The starting design is a nanobody modelled against an EF-hand domain-containing protein from Stentor coeruleus. Nothing here is measured: the structures and the effects on binding all come from prediction. Residues are numbered sequentially along each chain.

Target: MDNFTPEEIQQFNDINKALERGDLTRVNELFNLIDRNHNGTIESSEIKLMMEHMLGESASDEEVAGIILELDTNKNGVIDINEFIYLMKDKYGSN

Starting design: QVQLQESGGGLVQAGGSLRLSCAKSGRTSLIYEMGWFRQAPGKEREFVAAIRLHSGKTNYADSVKGRFTILRDKGMNTAYLQMNSLEPEDTAVYYCAAQGIFAPRDDRYAFWGQGTQVTVSS

Computed backbone of the complex, before any changes:
Amino acid sequence: MDNFTPEEIQQFNDINKALERGDLTRVNELFNLIDRNHNGTIESSEIKLMMEHMLGESASDEEVAGIILELDTNKNGVIDINEFIYLMKDKYGSN
Amino acid sequence: QVQLQESGGGLVQAGGSLRLSCAKSGRTSLIYEMGWFRQAPGKEREFVAAIRLHSGKTNYADSVKGRFTILRDKGMNTAYLQMNSLEPEDTAVYYCAAQGIFAPRDDRYAFWGQGTQVTVSS
């Protein structure tokens, strides 16, 4: 199951609109939506899937790698829930 | 919150050149794409050019291909629009815009500058 459902796409859009208004109450939901295999980490394949299906953009491996570098602050190659929450608060929650 | 500030607009004669700059500030490290739109008096805002910050991949409106070049700096904090061979039809307010990596599918450009006027006289 590689594709996002229409309901998941709507959920993604709603959460991202909230993030842009500074509302971080749904960040855990966002993580779980991206973590397709529900193993508690976000991997590069899941970022690529998100970009291609949620953003509607073709994404090269180079672009995915660049985005991972911005998100993976401890440089272990994956993004865990705590790292994700910290990053989202740092980038969106200053207000 | 992401803030975008344009600069470099002004008055120029037809055939001339201008370079616009757009600097992003605030909490902006999750920006995927920066671009330029323009709006002439009495017309709808139209796409001009965009650049993906991580790959450098560009996209241009047909009306500006070959004349305008969009560029980014290495720090991914500034986008530039080099406008050559300017024509009176290029007269507009030029807006910088940015798309976040988590941008909603139905509203891709969430962040906008206040605009800078470009006037091309004949």
């Amino acid at each position: 199951m590689d594709n996002f459902t229409p309901e998941e796409i709507q959920q993604f859009n709603d959460i991202n609109k909230a993030l842009e208004r500074g509302d971080l109450t749904r960040v855990n939901e966002l993580f779980n939506l991206i973590d397709r295999n529900h193993n508690g980490t976000i991997e590069s394949s899941e970022i690529k899937l998100m970009m291609e299906h949620m953003l509607g953009e073709s994404a090269s491996d180079e672009e995915v790698a660049g985005i991972i570098l911005e998100l993976d602050t401890n440089k272990n190659g994956v993004i865990d829930i705590n790292e994700f929450i910290y990053l989202m608060k740092d980038k969106y929650g200053s207000n | 919150q992401v803030q975008l500030q344009e600069s470099g607009g002004g008055l120029v004669q037809a055939g001339g050149s201008l370079r616009l700059s757009c600097a992003k500030s605030g909490r902006t490290s999750l920006i995927y794409e920066m671009g330029w739109f323009r709006q002439a008096p009495g017309k709808e805002r139209e796409f001009v050019a965009a650049i993906r910050l991580h790959s450098g991949k560009t996209n241009y409106a047909d009306s500006v291909k070959g004349r305008f070049t969009i560029l980014r700096d290495k720090g991914m904090n500034t986008a530039y629009l080099q406008m050559n061979s300017l024509e009176p039809e290029d007269t507009a307010v030029y807006y910088c815009a940015a798309q976040g990596i988590f941008a909603p599918r139905d509203d891709r450009y969430a962040f906008w500058g206040q605009g800078t006027q470009v006037t091309v006289s004949s």

The binder's CDR3 sets I101 and F102 among the target's hydrophobic helix residues. In CDR2, R52, H54 and S55 face the acidic target residues E57, E63 and E70, while CDR1 rests on target M51, D90 and K91.

## Mutant 1

With R27->V, I101->L and P104->G, the binder's predicted engagement with the target fades. No reliable pose emerges, so the cause is unclear. Originally, R27 forms a salt bridge with target D90, which valine cannot do, I101 touches target I67, and P104 lies against target N13, N16 and K17.

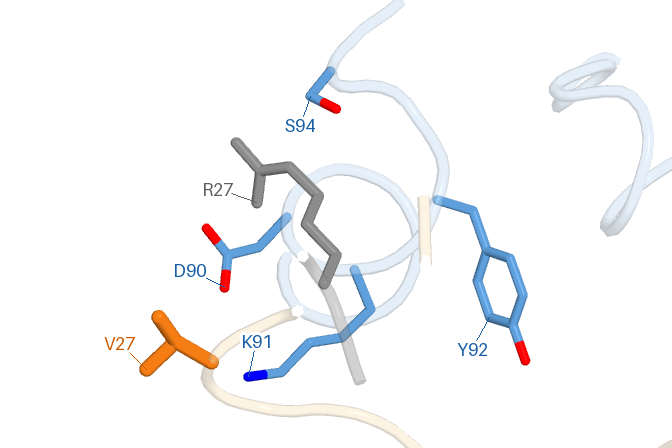
R27->V overlaid on the earlier pose near D90 and K91, with the old side chain gray, the new one orange and target residues blue. These views use one predicted model apiece and draw its polar contacts as dashes; a bond that most other predictions lack is treated as absent in the text.

## Mutant 2

The binder is altered by Y32->S and R52->Y, and its predicted grip loosens greatly. Its placement becomes uncertain. Serine probably cannot cover target M51 as Y32 does, and tyrosine lacks the charge with which R52 bridges target E57 and E63.

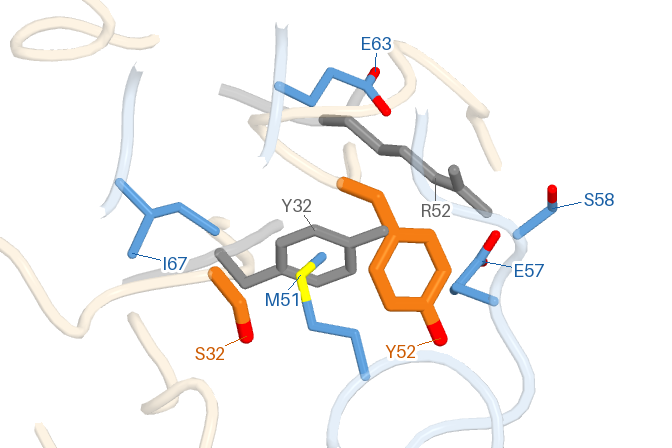
Y32->S and R52->Y near target M51, E57 and E63.

## Mutant 3

Relative to the working design, S55->M, A110->Y and F111->A are predicted to be detrimental to binding. There is no dependable pose to explain why. Methionine would forfeit the hydrogen bond from S55 to target E63, and tyrosine adds bulk where A110 meets target E20. F111 has no stable contact to lose.

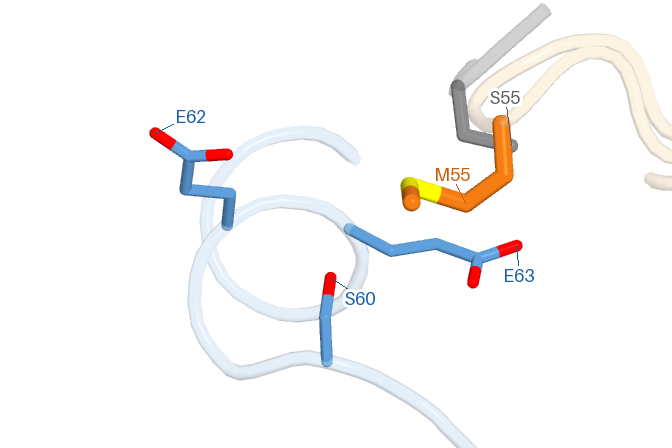
S55->M near target S60, E62 and E63.

## Mutant 4

S55->Y with I101->W appears strongly detrimental to predicted binding. The model cannot place this mutant with confidence. Large rings may fit poorly where S55 meets target E63 and I101 meets target I67.

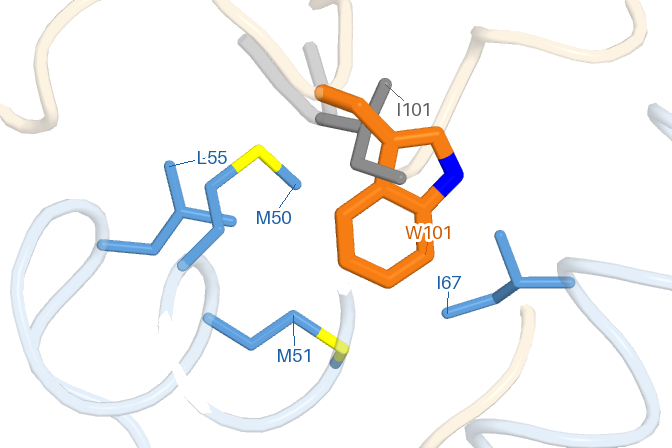
I101->W near target M50, M51, L55 and I67.

## Mutant 5

The binder with L30->Y and A110->D is predicted to outbind the working design, and replaces it. In CDR1, Y30 keeps leucine's contact with target K91 and adds L87. In CDR3, position 110 leaves target E20 and forms a salt bridge with K91. An aromatic ring and a carboxylate plausibly suit lysine's long carbon chain and charged tip. The whole pose also shifts, bringing binder I101 against target I47, so neither mutation can take sole credit.

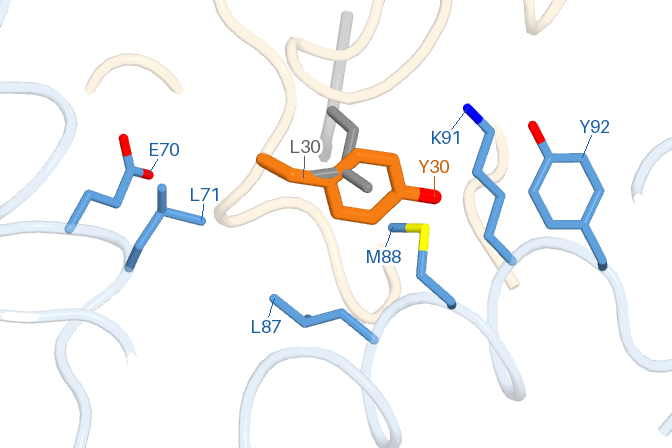
L30->Y near target L87, M88 and K91.

## Mutant 6

The S29->N, R52->M mutant's predicted engagement weakens. N29 gains a backbone hydrogen bond to target E70 but loses serine's contact with L71. M52 rests against target G56 and E57, without arginine's salt bridges to E57 and E63 or its hydrogen bond to the S58 backbone. Removing a positive charge from this acidic patch is a plausible cost.

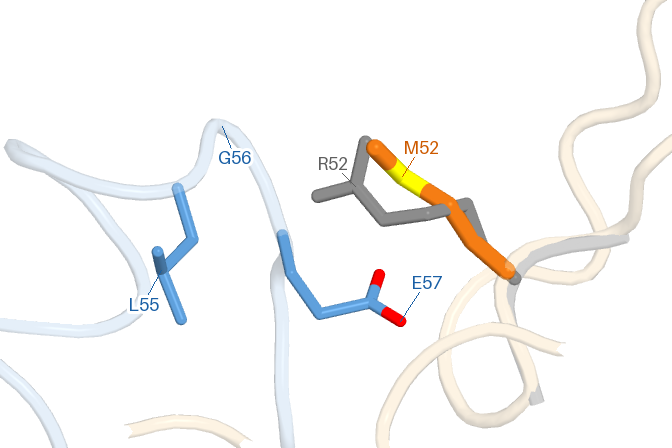
R52->M near target L55, G56 and E57, with the old binder overlaid on the new pose.

## Mutant 7

T28->R and H54->P loosen the predicted grip sharply. No convincing pose remains. In the working design, T28 only grazes target E70, whereas H54 hydrogen-bonds to it and lies against G66 and I67. Proline cannot supply that bond and may distort CDR2.

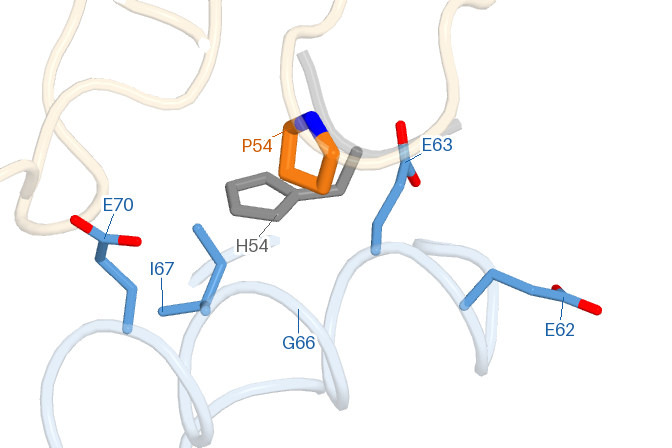
H54->P near target G66, I67 and E70.

## Mutant 8

Y30->L, E33->D and D110->Q are likely to be highly detrimental to binding compared with the working design. The pose is unresolved. The mutations remove both the ring and the charge that meet target K91, while position 33 remains acidic where it previously sat near target E57.

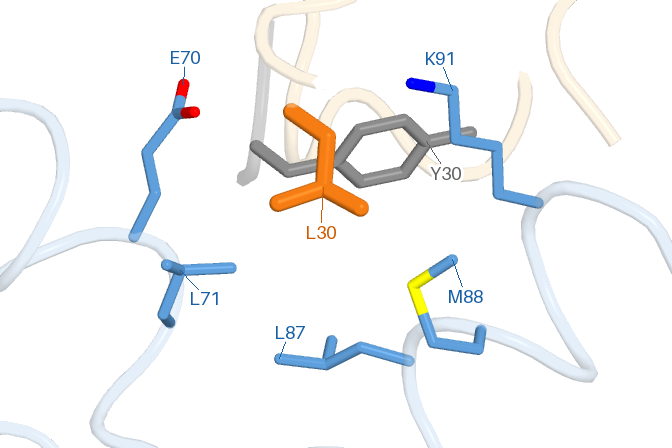
Y30->L near target L87, M88 and K91.

## Mutant 9

Together, R27->V, Q99->R and P104->G appear beneficial to predicted binding, and are carried forward. V27 stays against target Y86 and D90 but gives up arginine's polar bonds to them. R99 forms a salt bridge with target E57, where glutamine had no lasting contact, while binder R105 loses its own bridge to E57. G104 trades proline's packing on target F12, N13 and N16 for a backbone hydrogen bond to N16, perhaps helped by glycine's flexibility. Two of these mutations also occur in mutant 1, so their value seems to depend on context.

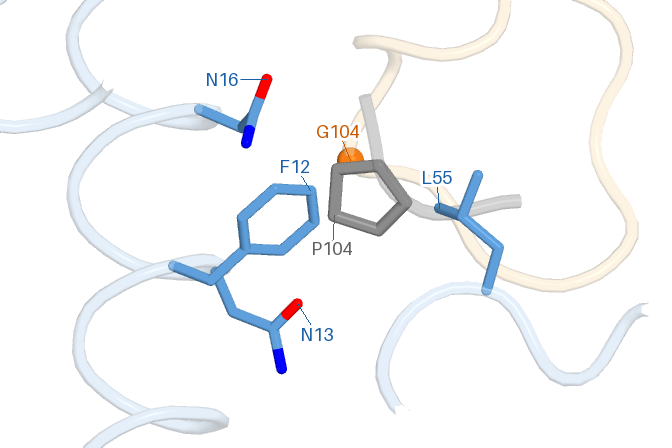
P104->G near target F12, N13 and N16.

## Mutant 10

The binder with S29->Y and Y32->F is expected to underperform the working design. Y29 adds target L87 to its contacts with E70 and L71, and F32 adds target L55 to M51 and E57. Binder K57 loses a hydrogen bond to target S58, but others are gained, and the contacts do not clearly explain the decline.

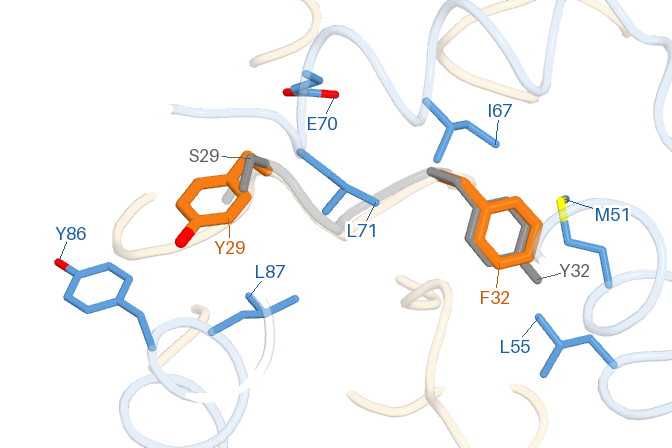
S29->Y and Y32->F near target M51, L55, E70, L71 and L87.

## Mutant 11

With V27->R and I101->L, predicted engagement declines. R27 regains a hydrogen bond to target Y86, though not the salt bridge to D90. Position 101 moves from target I67 to M50 and M51, and its backbone bonds to K91. These contacts offer no obvious reason for the loss.

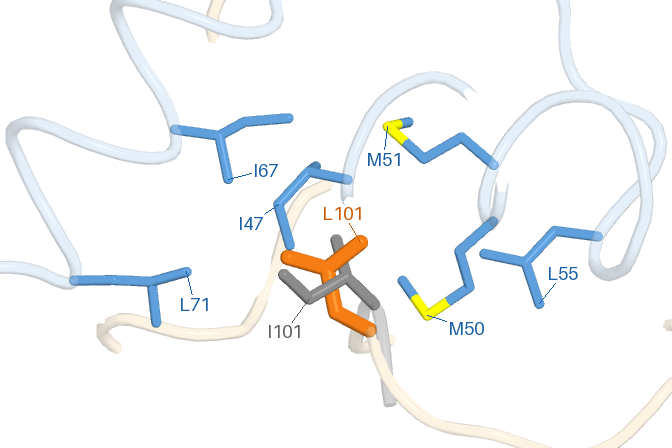
I101->L near target M50, M51 and I67.

## Mutant 12

The binder is altered by Y30->Q, R99->K and I101->F, leaving its predicted grip much looser. Q30 keeps target K91 but loses L87, and K99 preserves the bridge to target E57. F101 extends from target I67 to M50, M51 and L71, while binder G104 loses its bond to target N16. The missing ring at 30 or the added bulk at 101 could be responsible.

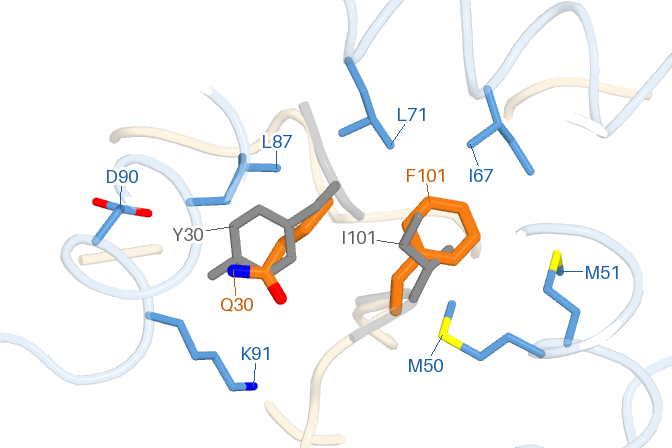
I101->F and Y30->Q near target M50, M51, I67, L87 and K91.

## Mutant 13

Against the working design, V27->R, H54->Y and D110->Q are likely to harm binding severely. R27, like valine, only rests against target Y86 and D90. Y54 covers more of the target helix but lacks histidine's hydrogen bond to E70, and Q110 scarcely reaches target K91. The wider contact apparently cannot offset these losses.

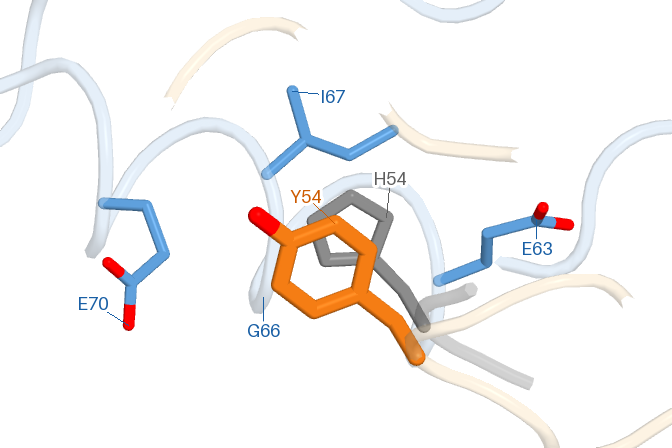
H54->Y near target E63, G66, I67 and E70.

## Mutant 14

E33->A, I101->L and D106->P appear to benefit predicted binding, and this mutant becomes the working design. A33 removes a negative charge near target E57, probably easing repulsion. L101 exchanges target I67 for I47, M50 and M51, with a backbone bond to K91. P106 settles against target L55, where aspartate only brushed M54. Binder Y30 also gains a hydrogen bond to target D90. Since L101 makes similar contacts in mutant 11, its companion mutations may decide the outcome.

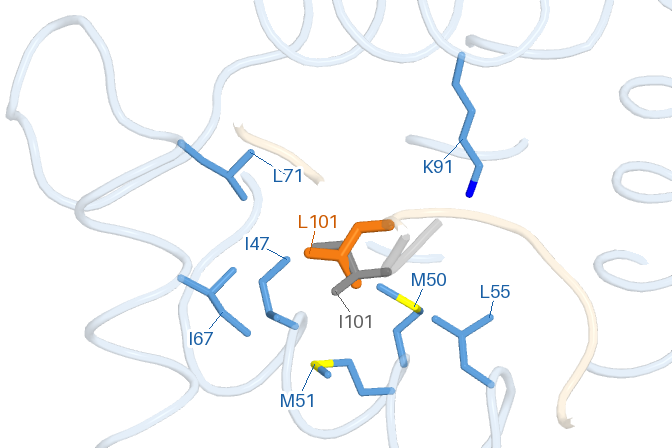
I101->L near target I47, M50, M51 and K91.

## Mutant 15

The binder with V27->R and Y30->L is predicted to fall far short of the working design. R27 gains a backbone bond to target D90 but leaves Y86. L30 touches target L71, L87 and K91, yet lacks tyrosine's hydroxyl for bonding to D90, and binder Q1 also loses its bond there. Hydrophobic contact alone may be insufficient at position 30.

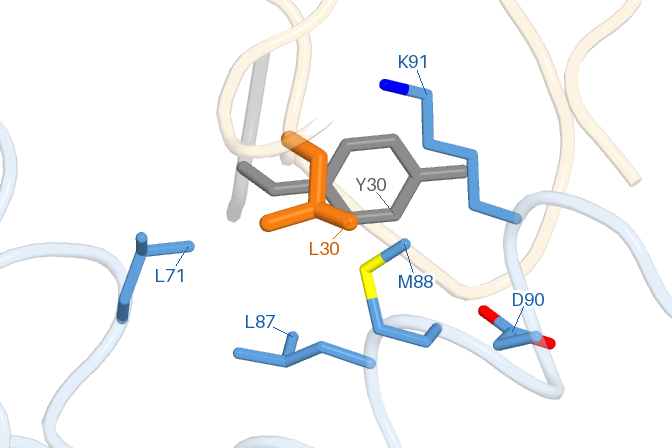
Y30->L near target L71, L87, D90 and K91.

## Mutant 16

The D107->E, Y109->F mutant's predicted engagement stays about the same, and the working design is retained. Neither original residue holds a stable target contact. E107 just skims target L55 and F109 stays clear, which may explain the tolerance. A new salt bridge from binder R108 to target E20 brings no evident gain.

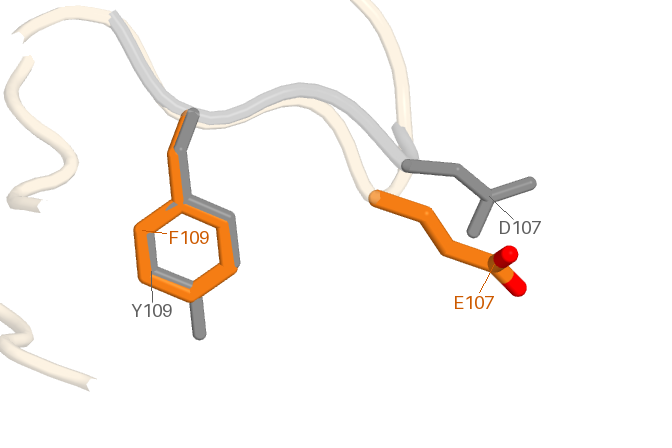
D107->E and Y109->F, with no target residue close enough to draw.

## Mutant 17

F102->W and G104->D greatly loosen the predicted grip. W102 remains among target I47, M50, F84 and M88 but swaps I34 for L71, and neighboring binder A103 loses its hold on target K91 and Y92. D104 gives up the backbone bond to target N16 and puts a negative charge beside E20. Crowding, repulsion or both may be at work.

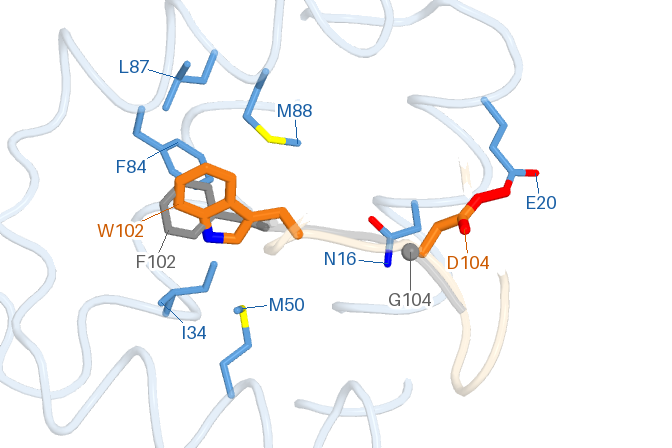
F102->W and G104->D near target N16, E20, I34, M50, F84 and M88.

## The resulting design

Mutant 14 is the best design overall. It is predicted to bind far better than the start, with moderate confidence in its interface. It carries R27->V, L30->Y, E33->A, Q99->R, I101->L, P104->G, D106->P and A110->D.

Final design: QVQLQESGGGLVQAGGSLRLSCAKSGVTSYIYAMGWFRQAPGKEREFVAAIRLHSGKTNYADSVKGRFTILRDKGMNTAYLQMNSLEPEDTAVYYCAARGLFAGRPDRYDFWGQGTQVTVSS

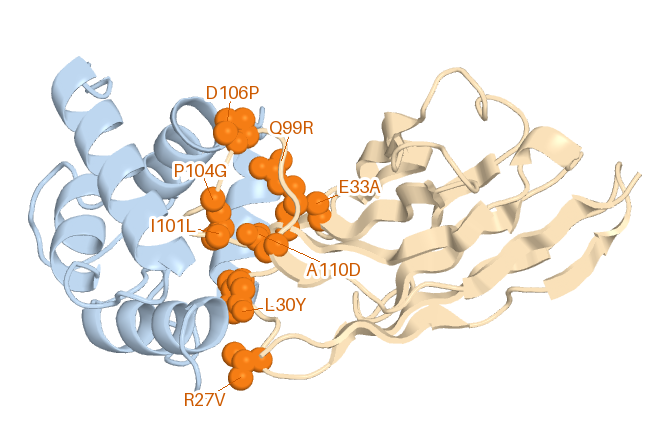
The final complex, with the target pale blue, the binder pale orange and side chains that differ from the start as orange spheres.

## What this target wants

Because every mutant combines mutations, preferences at single positions are inferences. The predictions favor a hydrophobic CDR3 tip, with L101 and F102 against target I34, I47, M50, M51, F84 and M88, followed by a flexible G104 beside target N16. Larger aromatics at 101 or 102 occur only in mutants predicted to bind much more weakly.

Around that core, the predictions favor complementary charge: arginines at binder 52 and 99 for target E57, with R52 also reaching E63, and aspartate at 110 for target K91. They also favor rings that can hydrogen-bond, with binder Y30 at target D90, Y32 at E57 and H54 at E70, along with a compact valine at 27.

They disfavor acidic side chains facing target E57 or E20, bulky replacements for binder S29 or S55, and trading a well-placed polar bond for broader packing.